# Nanobody mutations at a helical surface of a Lactobacillaceae transcription regulator

The nanobody covered two helical stretches and an adjoining loop on its target, a transcription regulator from Lactobacillaceae. This surface mixed acidic, basic and amide side chains with hydrophobic ones. All structures and effects on binding came from computational prediction, not laboratory measurement.

Target sequence: MNLTGTPAQLKMFEALAVLLNRMPMHQVSITEIIKTAGVSRSTFYLYYTDFSAFIQDLENRLLKHVDQTQKRDLKSAINATAISPDFNTAYPVFLALVKGIEDNFPLFKALTEQDNSRQFIEIFQLSLSETLFANLEENMENKAFFEGIPADYAMPIFFSTILTIVLHWLHKKNPEPAAVVAQLITRSRYVAPYELFKPKAEP

Starting nanobody: QVQLQESGGGLVQAGGSLRLSCAASGSDVSRALMTWYRQAPGKQREWVATMTMLGTTRYASSVEGRFTLSRDNAKNTVYLQMNSLKPEDTAVYYCNLRRRYEAYWGQGTQVTVSS

Residues were numbered sequentially along each chain, without an antibody numbering scheme. Each design was built on and compared with the current lead, initially the starting nanobody.

## L33Y + R98L

L33Y + R98L greatly loosened the binder's predicted grip, and no reliable pose emerged. In CDR1, Leu33 had rested against target Gln119, Glu122 and Ile123. In CDR3, Arg98 had formed a salt bridge with target Glu59 and a hydrogen bond with Asn60, neither possible for a leucine side chain.

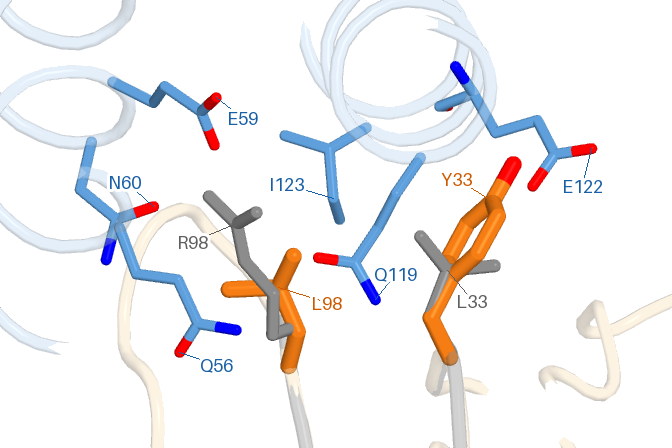
L33Y + R98L overlaid on the earlier pose near target Glu59, Asn60 and Ile123, with old side chains gray, new ones orange and target residues blue. The close-ups each come from a single predicted structure, whose polar contacts are dashed; the text counts only contacts that most of the models share.

## R98D + Y101H

With R98D + Y101H, modelled target engagement fell sharply, leaving the binder's placement uncertain. Aspartate reversed the charge that had paired with target Glu59, probably causing repulsion. Histidine offered a smaller, more polar ring where CDR3 Tyr101 had covered target Leu63, Lys64 and Asp67.

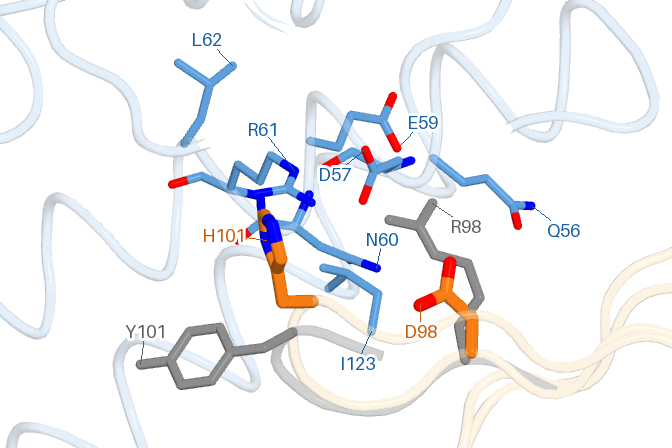
R98D + Y101H overlaid on the earlier pose near target Gln56, Glu59 and Asn60.

## R31K + R58D

Variant R31K + R58D showed a gain in predicted affinity and became the current lead. Neither residue at CDR1 position 31 made steady target contact. In CDR2, Arg58 had paired with target Glu122 but lay near the like-charged Arg118. Asp58 instead formed a salt bridge with Arg118, and binder Thr52 gained contact with Glu122. The charge reversal was the likelier cause, although it was not tested alone.

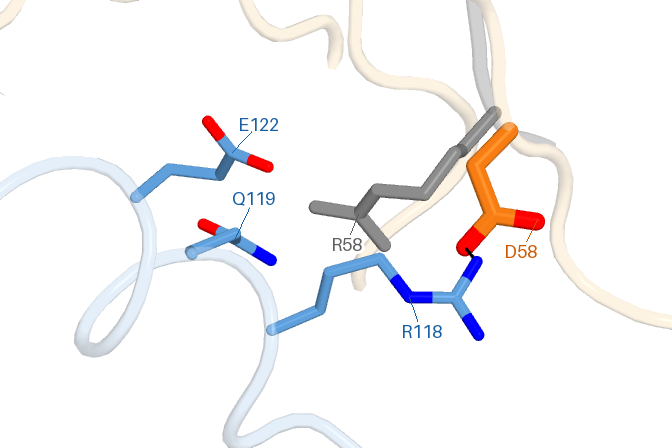
R58D beside target Arg118, Gln119 and Glu122.

## T52D + R100K

Carrying T52D + R100K, the binder was predicted to bind less well than the current lead. Asp52 lost threonine's contact with target Glu122, plausibly through charge repulsion. CDR3 Lys100 touched target Glu130 but lacked arginine's salt bridge to Asp67 and hydrogen bond to Thr131. Binder Leu33 also lost contact with target Gln119 and Glu122.

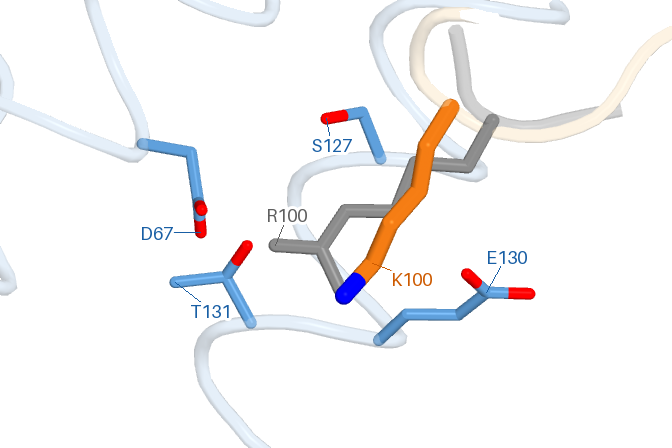
R100K beside target Asp67, Ser127, Glu130 and Thr131.

## L33V + Y101F

L33V + Y101F was judged favorable for predicted binding and became the current lead. Phe101 still covered target Leu63, Lys64 and Asp67 but lacked Tyr101's hydrogen bonds to Asp67 and, through the backbone, Asn60. The ring therefore appeared to matter more than the hydroxyl. The shorter Val33 no longer reached target Gln119, which gained hydrogen bonds from binder Thr35 and Arg98.

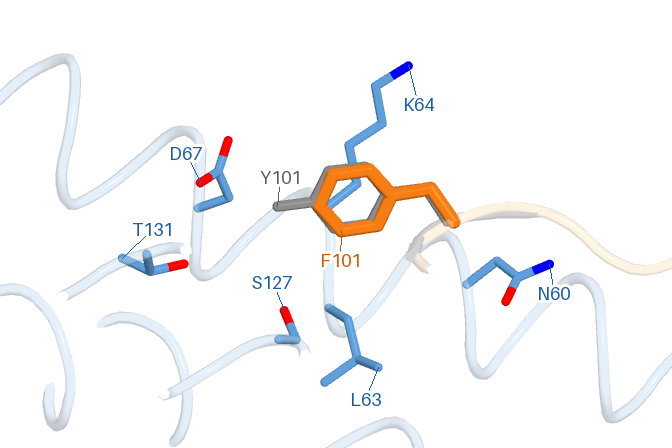
Y101F beside target Leu63, Lys64 and Asp67.

## D58N + R100Y

The pair D58N + R100Y fell far short of the current lead in predicted binding and yielded no dependable pose. Both mutations removed charges that had formed salt bridges: binder Asp58 with target Arg118, and binder Arg100 with target Asp67 and Glu130.

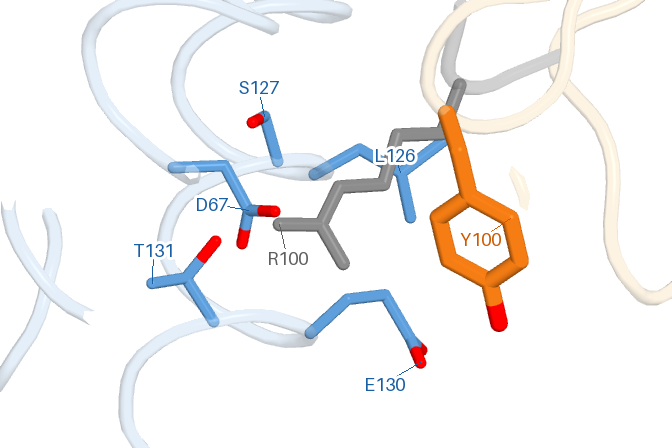
R100Y beside target Asp67, Glu130 and Thr131.

## N96D + R98G

N96D + R98G severely weakened the modelled hold on the target, and the binder could not be placed reliably. CDR3 Asn96 had hydrogen-bonded to target Gln56 and Gln119, and aspartate lacked its donor group. Glycine removed the long side chain that had linked target Glu59 and Asn60 on one helical stretch to Gln119 and Ile123 on the other.

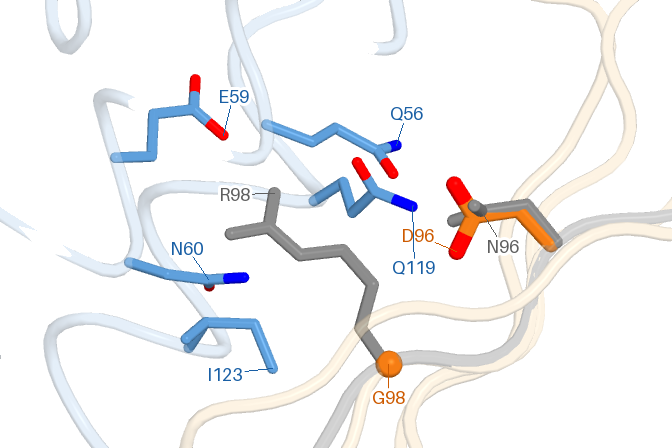
N96D + R98G overlaid on the earlier pose near target Gln56, Glu59 and Gln119.

## T35N + N96G

Under T35N + N96G, predicted engagement was greatly reduced. CDR1 Asn35 preserved threonine's hydrogen bond to target Gln119, but Gly96 lost asparagine's bonds to Gln56 and Gln119. Binder Arg98 also lost target Gln119, and framework Trp105 lost target Ser52, suggesting that Asn96 had helped seat its neighbours.

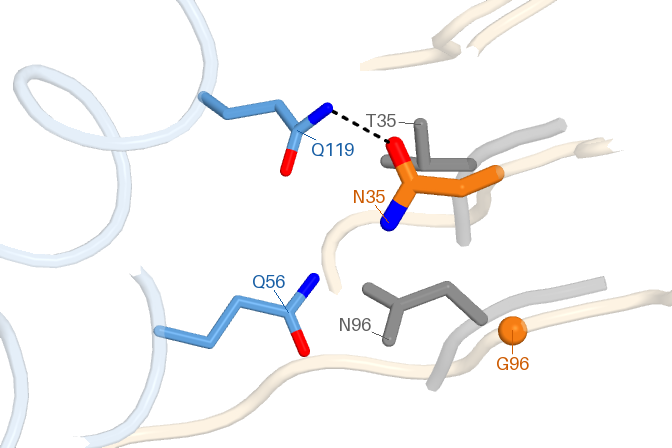
T35N + N96G beside target Gln56 and Gln119.

## V33L + T52N

Variant V33L + T52N gained predicted affinity and became the current lead. The restored Leu33 again reached target Gln119, while Asn52 lay against target Glu122 as threonine had. Binder Arg98 lost its contacts with Gln119, and Asp58 packed less against target Arg118 while retaining the salt bridge. These exchanges did not clearly explain the gain.

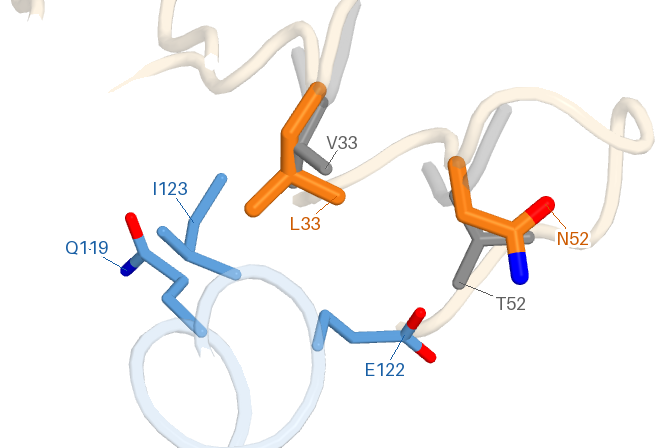
V33L + T52N beside target Gln119, Glu122 and Ile123.

## N96S + R99K

With N96S + R99K, the binder was markedly impaired in computed binding. The shorter Ser96 lost the hydrogen bond to target Gln56, and binder Ala103 and Trp105 lost contact with target Gln56 and Ser52, respectively. CDR3 position 99 only grazed the target with either residue, so Ser96 was the likelier cause.

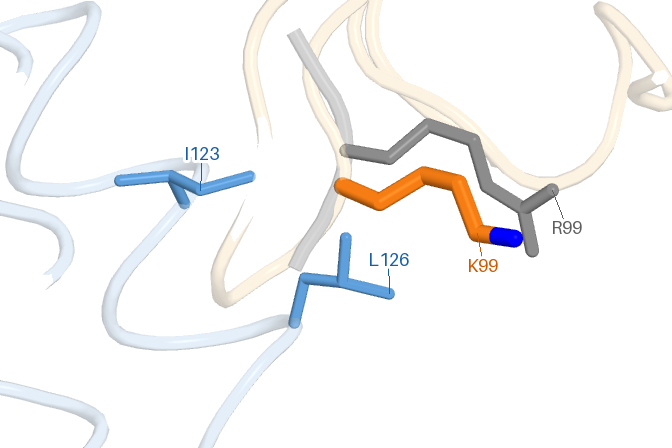
R99K near target Ile123 and Leu126.

## L33M + E102R

The prediction for L33M + E102R was strongly unfavorable. Met33 retained leucine's contacts with target Gln119, Glu122 and Ile123. CDR3 Glu102 had only brushed target Asn60, whereas Arg102 brought a positive charge close to target Lys64. Repulsion was a plausible cause, though a cost from the more flexible methionine could not be excluded.

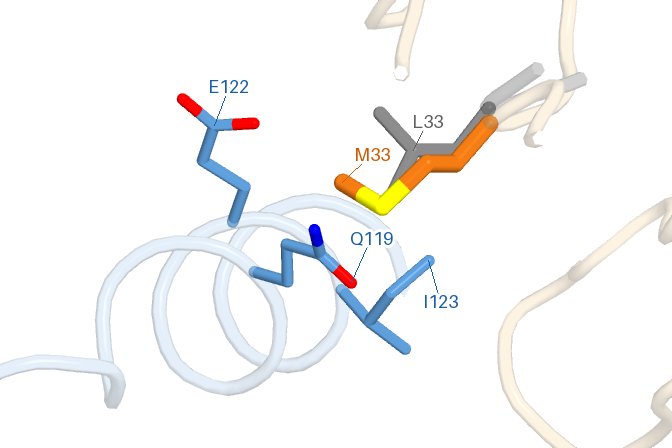
L33M beside target Gln119, Glu122 and Ile123.

## N52L + F101L

N52L + F101L substantially underperformed the current lead in predicted binding. Leu52 still touched target Glu122 but presented a nonpolar group to its charge. Leu101 kept target Leu63 and Lys64 but lost Asp67, suggesting poorer coverage than the flat ring had given. Binder Ala103 also lost contact with target Gln56.

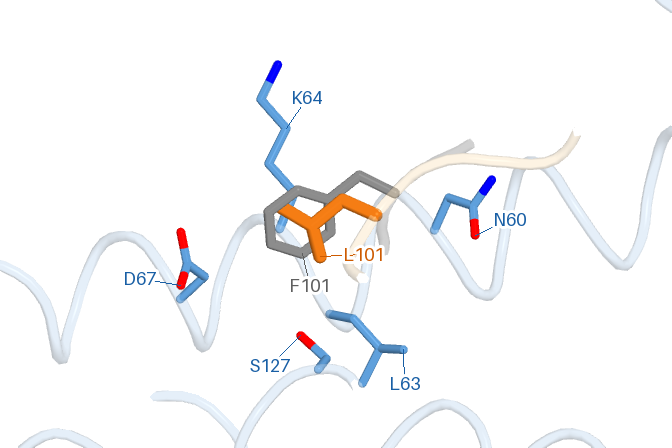
F101L beside target Leu63, Lys64 and Asp67.

## N96R + F101D

N96R + F101D left the predicted grip far looser, with no trustworthy pose. Arginine was probably too bulky for the site where Asn96 had bonded to target Gln56. Aspartate put a negative charge where Phe101 had met the target's hydrophobic Leu63 and acidic Asp67.

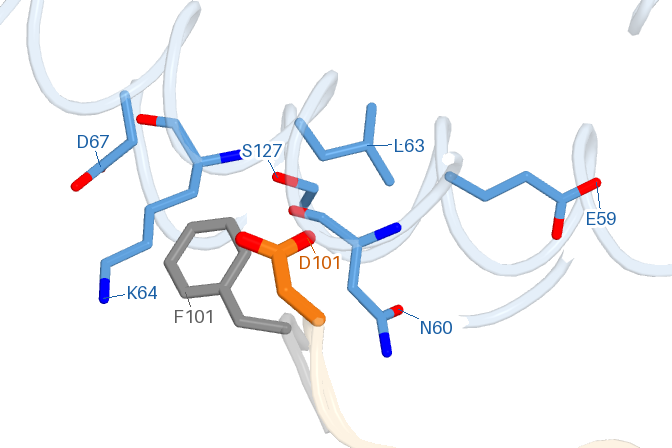
N96R + F101D in an overlay on the earlier pose, showing position 101 near target Leu63, Lys64 and Asp67.

## R100G + F101A

For R100G + F101A, computed engagement dropped steeply and the pose was unresolved. The truncations removed both the arginine that had bridged target Asp67 and Glu130 and the ring that had covered Leu63 and Lys64, presumably leaving this part of CDR3 little to bind with.

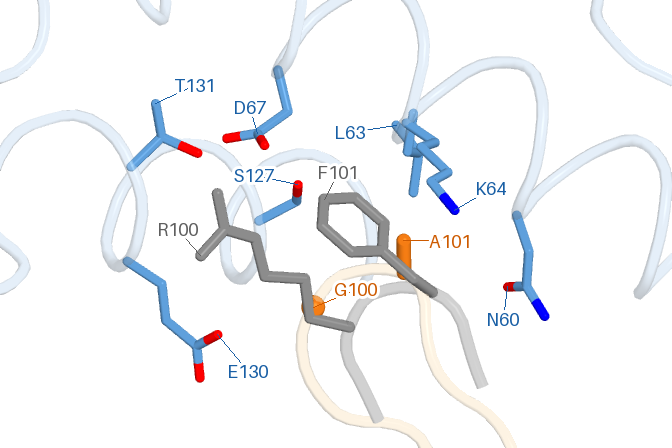
R100G + F101A beside target Leu63, Asp67 and Glu130.

## L33I + T35I

Variant L33I + T35I showed essentially no change in predicted affinity and was not carried forward. Ile33 kept target Glu122 and Ile123 but lost Gln119, which Ile35 now contacted more fully than threonine had. Binder Arg98 regained its hydrogen bond to Gln119, and framework Tyr37 touched target Ser52. Gains and losses apparently balanced.

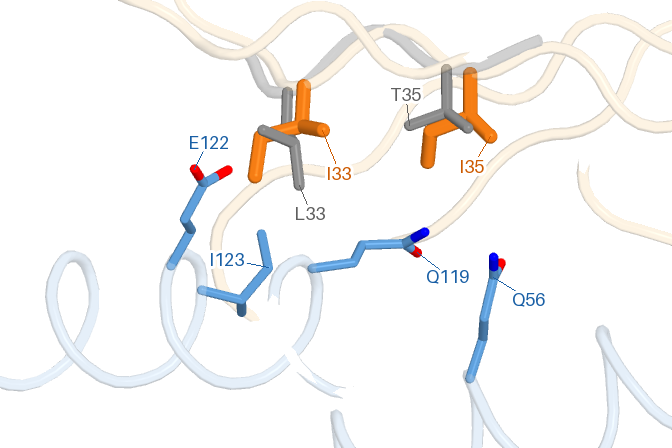
L33I + T35I beside target Gln119, Glu122 and Ile123.

## R98Y + R99D

Bearing R98Y + R99D, the binder was much poorer in modelled binding and had no credible pose. Tyrosine could not replace the salt bridge from Arg98 to target Glu59. Arg99 had only skimmed the target, but its charge reversal may also have disfavored CDR3 on this partly acidic surface.

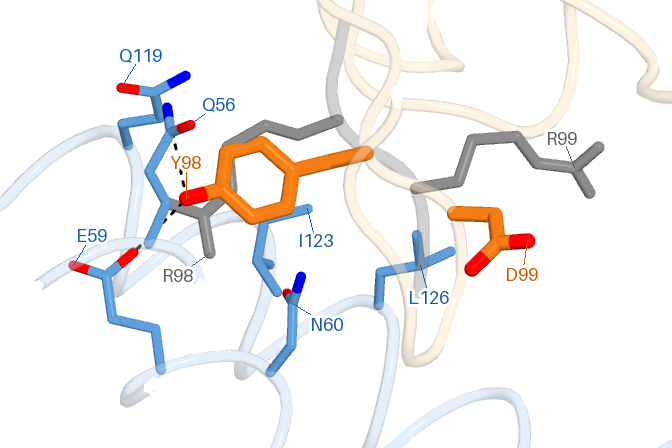
R98Y + R99D beside target Glu59, Asn60, Ile123 and Leu126.

## The final design and the target's preferences

The best design overall arose from V33L + T52N and differed from the start by R31K + T52N + R58D + Y101F. It was predicted to bind far better than the starting nanobody, with a confidently modelled interface.

Final nanobody: QVQLQESGGGLVQAGGSLRLSCAASGSDVSKALMTWYRQAPGKQREWVATMNMLGTTDYASSVEGRFTLSRDNAKNTVYLQMNSLKPEDTAVYYCNLRRRFEAYWGQGTQVTVSS

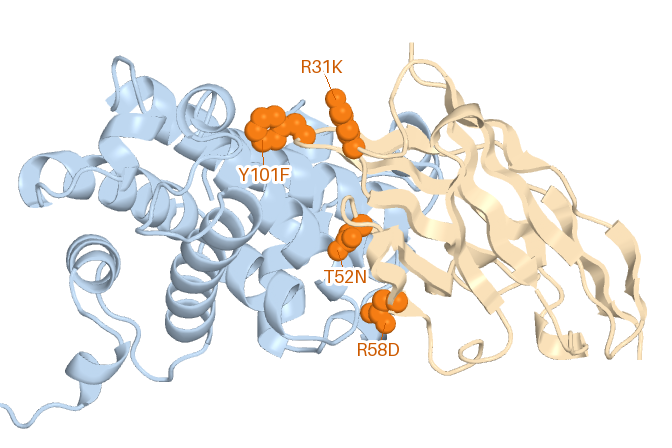
The final complex, with the target pale blue, the binder pale orange and side chains that differ from the start as orange spheres.

Because mutations came in pairs, preferences at single positions remained inferences. In CDR3, the predictions favored Asn96 bonding to target Gln56, Arg98 pairing with Glu59, and Arg100 bridging Asp67 and Glu130. Every design that replaced one of these binder residues fared worse. Position 101 appeared to need a large, hydrophobic aromatic ring over target Leu63 and Lys64, with the hydroxyl dispensable.

On the other helical stretch, the predictions favored an acid at binder position 58 facing target Arg118, a small, neutral polar residue at 52 beside Glu122, and a branched aliphatic residue at 33 against Ile123. Binder Met53 against target Leu126, and framework Arg45, Tyr37, Trp47 and Trp105, also made contacts but were never varied.

The predictions argued against shortening the CDR3 anchors, removing their charges, or placing like charges together, such as an acid near target Glu59 or Glu122 or a base near Lys64 or Arg118.